The target was an SRPBCC family protein from Actinomycetes, possibly a single domain of it.

Target sequence: MSSPRGMIVVVETWTLAEIDAAVRASWGPDTSFATTDYMARAPGKPSRGQCGTTALVVQDLLGGDLMVADVAYEGQVEGVHYWNLMPDGSEVDLTRDQFAPGESLVNQRRVLVGRDPSSAGEQPFQVLRTRVAAALGPQ

Starting nanobody (VHH), numbered sequentially along the chain: QVQLVESGGGLVQPGRSLRLSCAASGYTISSYSNAWYRQAPGKQRELVASIYNDGSTNYADSVKGRFTISRDNGKNTVYLQMNSLKPEDTAVYYCNVPEIFYWGQGTQVTVSS

In silico complex, binder last:
């Protein structure tokens, strides 16, 4: 179905704010890569442990690359943090609120190779992606 | 092409040893952090051991003194040496390399008589 010449055509797209709301509504234990110990340091934060799958969903929907850093606490690396480098060069971190006091990011770098569909991490990503699609609705 | 090959699991008796491998090709492991995780049936995944790009290591309390994480830069491989295995070490063990967003499919370690 072609649009008539001269009509304004509204193209449905999802804004970053809509994606942010959808991921936050979709997080659960089954959408996380995180360990018991990592989760325990910030137990009241819905975003805790959700950075990897959230960054993959943002990349799937909006493109771009992933960034990764080590999460340090009291001189020890306890995990990693992922976020997004958008195609326009801006950085987006929808899970930046996951951190406990005293945690810091070190050794920030670009992810060299993206998502591996054969990895065991694929299932948490697919669970989140499916819930986000349902929350955003038909395009 | 980047590839990771995870191997070394098996069925062993208590007190025996196994060595797990996470072998990389197409990318250099010594510049990045590498970790082993495990997941027992009905439990959440837990961190077992990490080795960082400066060579420093971290271990879960339950494995300290029994497990050793190491790497062989010439073979581009990360190892987990598991000594004095106990039935509570039974789990699927996963290699994790953040910079390639890799979680292995896992290798089963079963410790039973």

All structures and binding effects described here were computed, and none was measured.

The first mutant changed the binder's N to Y at position 53, P to R at 98 and F to W at 101. Under these substitutions, predicted binding was worse, and no reliable pose emerged. In the starting baseline, N53 had no lasting contact, while in CDR3, P98 lay against target V80 and F101 sat among target F33, G52, L56, L66 and Y82. Larger side chains may have crowded this mostly hydrophobic patch.

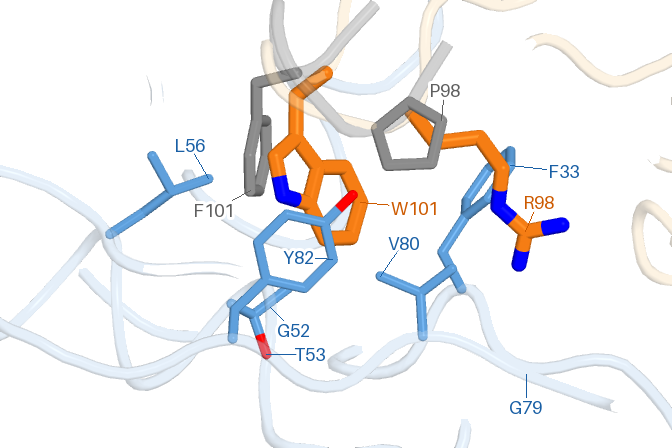
F to W at 101 and P to R at 98 near target F33, L56, V80 and Y82, with old side chains gray, new ones orange and target residues blue. The close-ups each come from a single predicted structure, whose polar contacts are dashed; a bond that most other predictions lack is treated as absent in the text.

Next came P to V at position 98, E to Y at 99 and I to L at 100. Versus the baseline, this mutant was predicted to bind far worse and could not be placed with confidence. Binder E99 had formed a salt bridge with target R109 and a backbone hydrogen bond with target L112, while I100 touched target V113. Tyrosine could not supply the charge, a plausible cause of the decline.

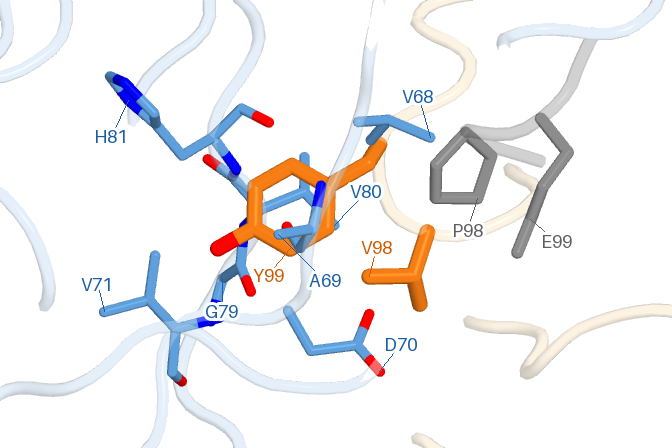
E to Y at 99 and P to V at 98, overlaid on the earlier pose, near target V68, D70 and V80.

Another mutant combined S to D at position 33, P to V at 98 and E to M at 99. Its predicted affinity decreased sharply, again without a dependable pose. Binder S33, in CDR1, had only grazed target R109. An acid there did not rescue a design lacking E99, although the valine shared with the previous mutant also remained suspect.

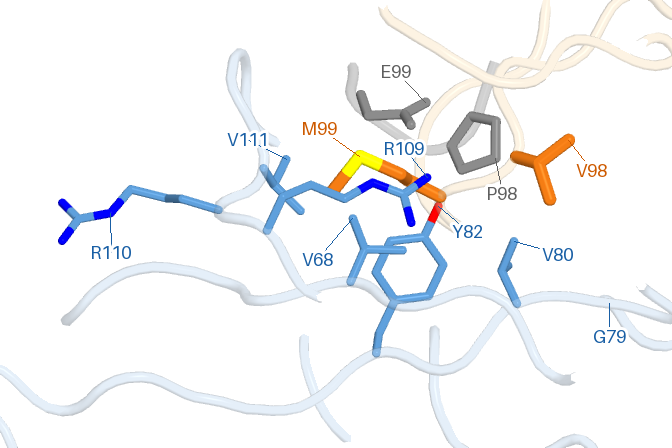
E to M at 99 and P to V at 98, overlaid on the earlier pose, near target V80, Y82 and R109.

The binder then received Y to N at position 27, Y to V at 52 and Y to K at 102. Its modelled binding surpassed the baseline's, and all three were carried forward. K102 formed a salt bridge with target D116, which the tyrosine had only brushed. In CDR2, V52 gave up close packing on target V77, and neighboring N53 gained a hydrogen bond to target N107, perhaps helped by the extra room. Position 27 had no stable contact either way, and binder W103 lost its backbone bond to target A120.

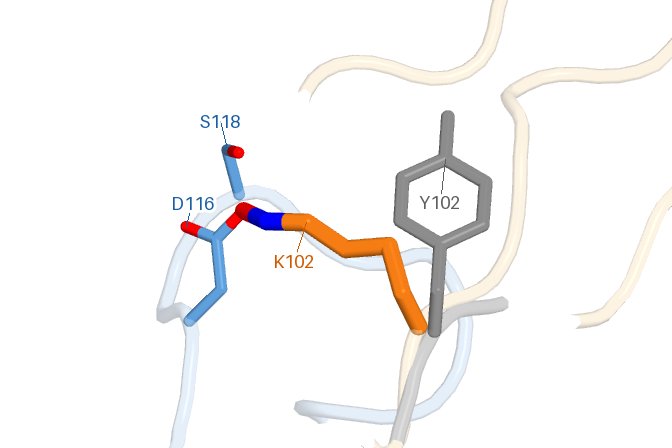
Y to K at 102 beside target D116 and S118.

Under F to M at position 101 and K to Y at 102, predicted binding was better, and this mutant became the baseline. M101 kept the contacts with target G52, L56, L66 and Y82 but left F33. The restored Y102 lay against target D116 and S119 and hydrogen-bonded to S118, while binder W103 made backbone bonds to target S119 and A120. The lysine's salt bridge was therefore dispensable. Flexible methionine may have let the neighboring residues settle more closely.

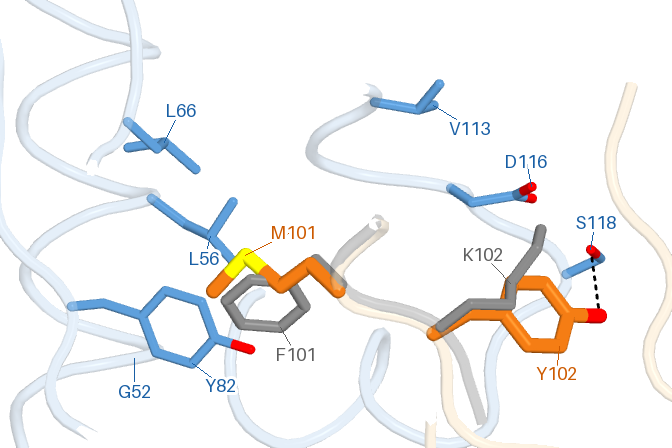
F to M at 101 and K to Y at 102 among target L56, Y82, D116 and S118.

The next substitutions were Y to F at position 32 and M to T at 101. Against the baseline, the mutant was expected to bind far worse, and its pose was unresolved. Binder Y32 had rested on target L112, which phenylalanine should also manage. Short, polar threonine seemed the likelier problem in the hydrophobic site methionine had filled.

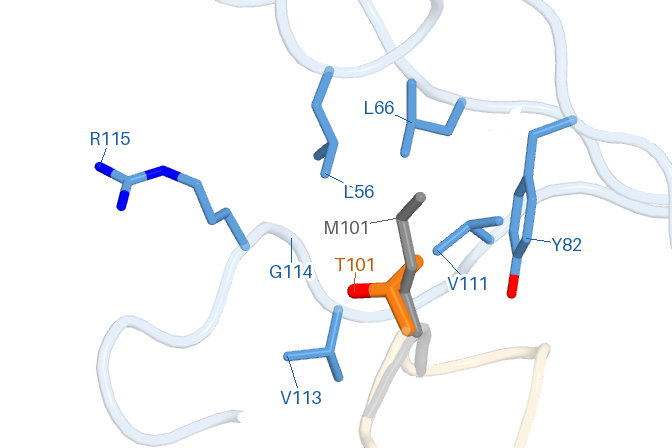
M to T at 101 near target L56, L66 and Y82.

With P to I at position 98 and I to L at 100, predicted affinity increased, and both substitutions joined the baseline. I98 preserved the packing on target V80 and the backbone bond to target Y82, so proline was not required. L100 reached target L112 as well as V113, plausibly covering more nonpolar surface. Framework R45 gained a backbone bond to target T36, while binder N58 and M101 lost packing on target V77 and L66, respectively.

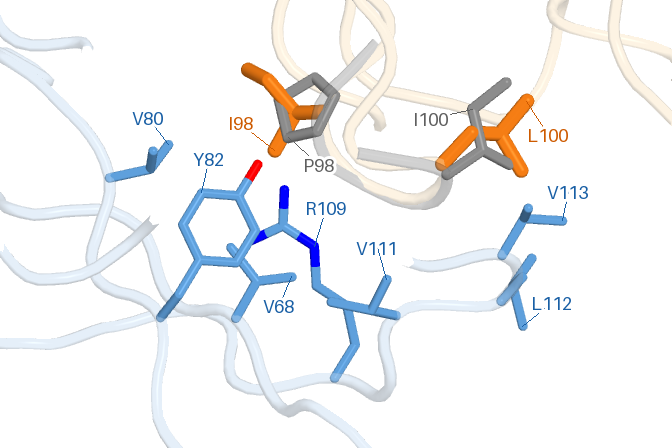
P to I at 98 and I to L at 100 beside target V80, Y82, L112 and V113.

Modelled binding by a mutant with V to Y at position 52 and D to S at 54 resembled that of the baseline, which was retained. Y52 pressed against target V77 and V80, and S54 lightly touched target D70 and N107. Binder Y32, however, left target L112, and R45 lost its bonds to target T36. Gains and losses apparently cancelled.

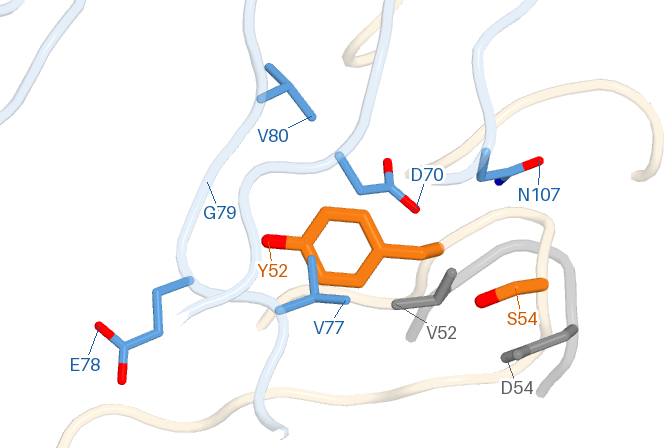
V to Y at 52 and D to S at 54 near target D70, V77, V80 and N107.

Under N to Y at position 27, I to F at 29 and D to S at 54, predicted binding was far worse. N27 had skimmed target V113, and none of the new side chains held a contact. Binder Y32 lost target L112, and the hydrogen bond that S33 made to target R109 in the baseline disappeared. The added rings may have displaced CDR1.

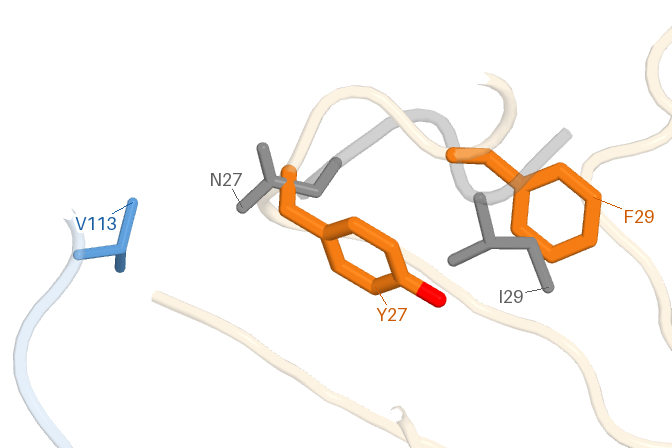
N to Y at 27 and I to F at 29 near target V113.

CDR1 was also altered by Y to H at position 32 and S to Q at 33. Relative to the baseline, this mutant was computed to bind far worse. H32 scarcely reached target L112, and Q33 replaced the bond to target R109 with glancing contacts. Binder N53 and N58 also lost their hydrogen bonds to target N107 and V77, suggesting that the disturbance spread to CDR2.

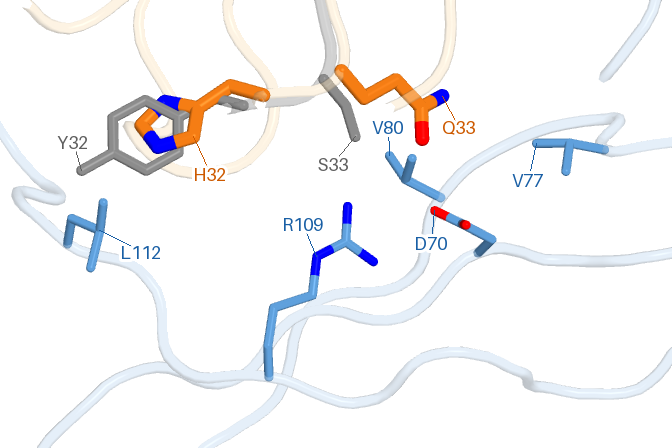
S to Q at 33 and Y to H at 32 near target D70, R109 and L112.

For N to Y at position 27 with V to Y at 52, predicted affinity fell steeply. Y27 found no partner, Y52 met target V77 and G79, and the pose moved. Binder Y32, S33 and Y37 lost their contacts with target L112, R109 and T35. Since Y52 had been tolerated alongside S54, suspicion fell on Y27.

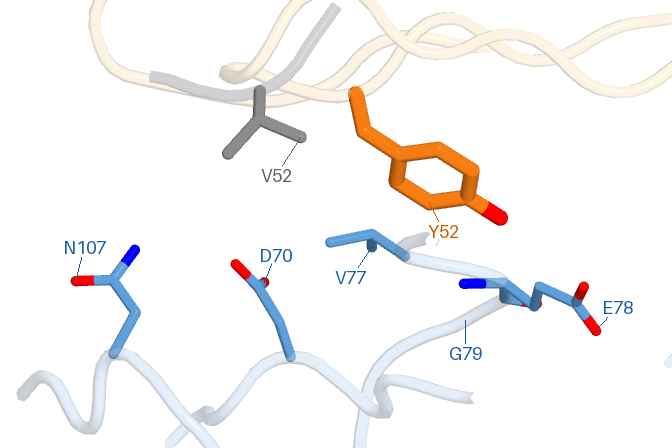
V to Y at 52 beside target V77, E78 and G79.

A further mutant carried N to D at position 53, E to D at 99 and L to K at 100. Its predicted binding trailed the baseline's by a wide margin, with no trustworthy pose. The substitutions altered the binder's hydrogen-bond partner for target N107, shortened the acid facing target R109 and put a charge where leucine had covered target L112 and V113. Any of these could have contributed.

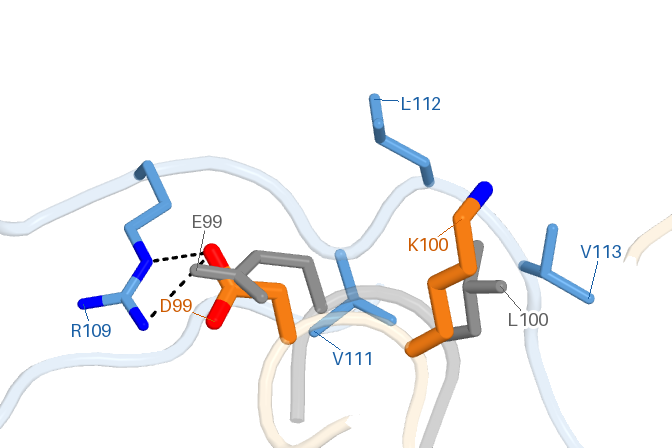
E to D at 99 and L to K at 100 near target R109, L112 and V113.

Under E to D at position 99, L to T at 100 and Y to L at 102, modelled binding was far worse. D99 kept the salt bridge to target R109 but lacked the backbone bond to target L112. T100 reached only target V113, and L102 lost the hydrogen bond to target S118 and most of the tyrosine's packing. Charge pairing alone apparently could not make up for a looser CDR3.

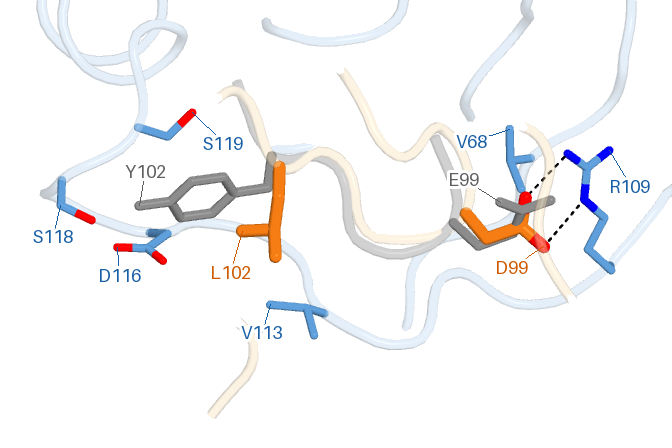
E to D at 99 and Y to L at 102 near target R109, D116 and S118.

Compared with the baseline, a mutant with just N to Y at position 27 and I to F at 29 was predicted to bind far worse. Neither ring engaged the target, and binder Y32 and S33 again lost target L112 and R109. The CDR1 pair was thus enough to cause a large decline without serine at 54.

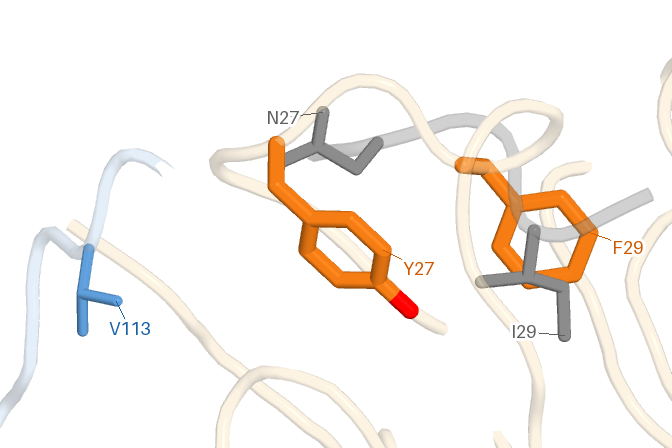
N to Y at 27 and I to F at 29, shown with target V113.

CDR2 then took V to F at position 52, N to T at 53 and D to S at 54. Expected affinity decreased greatly. F52 rested on target V77, but T53 lost the bond to target N107, S54 made no lasting contact, and binder S33 lost its bond to target R109. These polar links may have mattered more than the added packing.

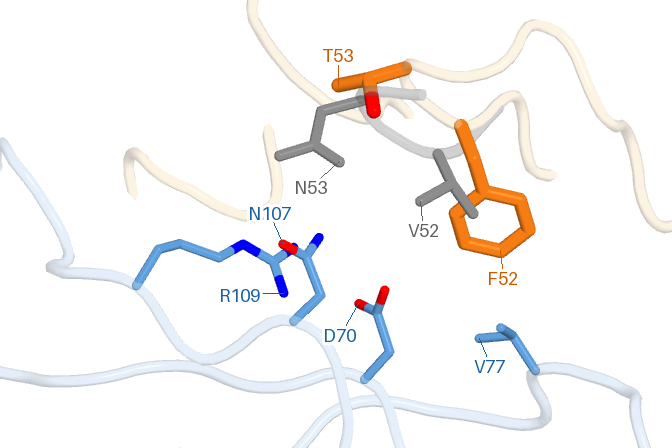
V to F at 52 and N to T at 53 near target V77, N107 and R109.

With S to D at position 33 and Y to F at 102, predicted binding lagged far behind the baseline's, and no pose was convincing. Each substitution removed a hydroxyl from a residue that had hydrogen-bonded to the target, at R109 and S118 respectively. Aspartate might have paired with R109, but nearby target D70 may have repelled it.

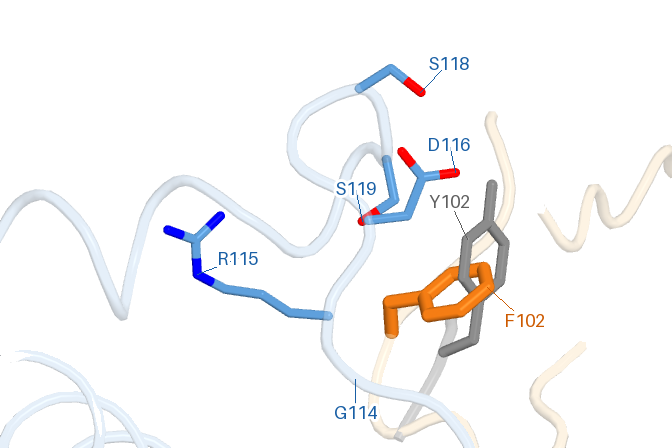
Y to F at 102 near target D116, S118 and S119.

Under Y to F at position 32 and L to E at 100, computed binding was far worse. F32 still lay against target L112, whereas E100 kept only target V113, and binder N58 lost its bond to the target V77 backbone. A carboxylate on this nonpolar surface was the likelier cost, though the tyrosine hydroxyl may also have mattered.

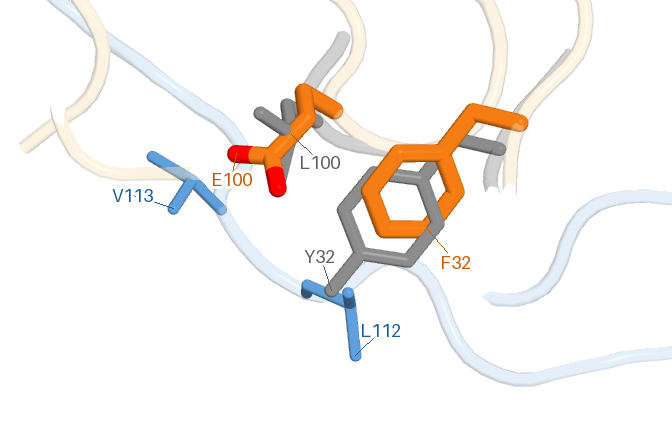
L to E at 100 and Y to F at 32 beside target L112 and V113.

Versus the baseline, a mutant with I to Q at position 98 and Y to D at 102 was predicted to bind worse. Q98 maintained the contacts with target V80 and Y82. D102 surrendered the tyrosine's contacts and sat close to target E122, where like charges probably repelled each other.

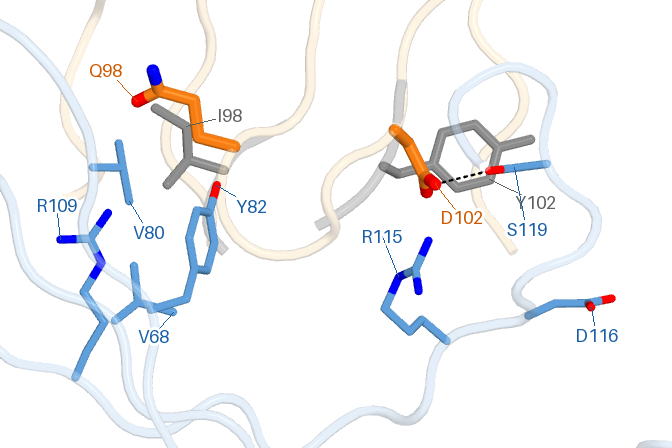
Y to D at 102 and I to Q at 98 near target V80, Y82, D116 and S119.

The best design overall carried Y to N at position 27, Y to V at 52, P to I at 98, I to L at 100 and F to M at 101. It was predicted to bind far better than the starting nanobody, with a confidently modelled interface.

Final sequence: QVQLVESGGGLVQPGRSLRLSCAASGNTISSYSNAWYRQAPGKQRELVASIVNDGSTNYADSVKGRFTISRDNGKNTVYLQMNSLKPEDTAVYYCNVIELMYWGQGTQVTVSS

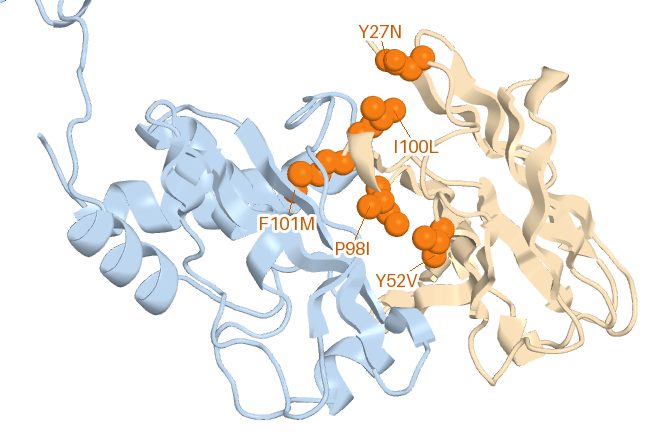
The final complex, with the target pale blue, the binder pale orange and side chains differing from the start as orange spheres.

No substitution was tested alone, so preferences at individual positions remained inferences. The predictions favored an interface centered on the binder's CDR3: a nonpolar residue such as isoleucine at 98 against target V80, glutamate at 99 for target R109, leucine at 100 across target L112 and V113, methionine at 101 among target G52, L56 and Y82, and tyrosine at 102 for target D116, S118 and S119. Around it, they favored small N27 and V52, aromatic Y32 on target L112, and hydrogen bonds from S33, N53 and N58 to target R109, N107 and V77. Framework Y37, R45, W103 and Q105, never varied, contacted the target's S32–T36 and S118–G121 stretches.

The predictions disfavored combinations that put rings at binder positions 27 and 29, replaced S33, N53 or E99, made 100 charged or polar, placed threonine or tryptophan at 101, or introduced an acid at 102.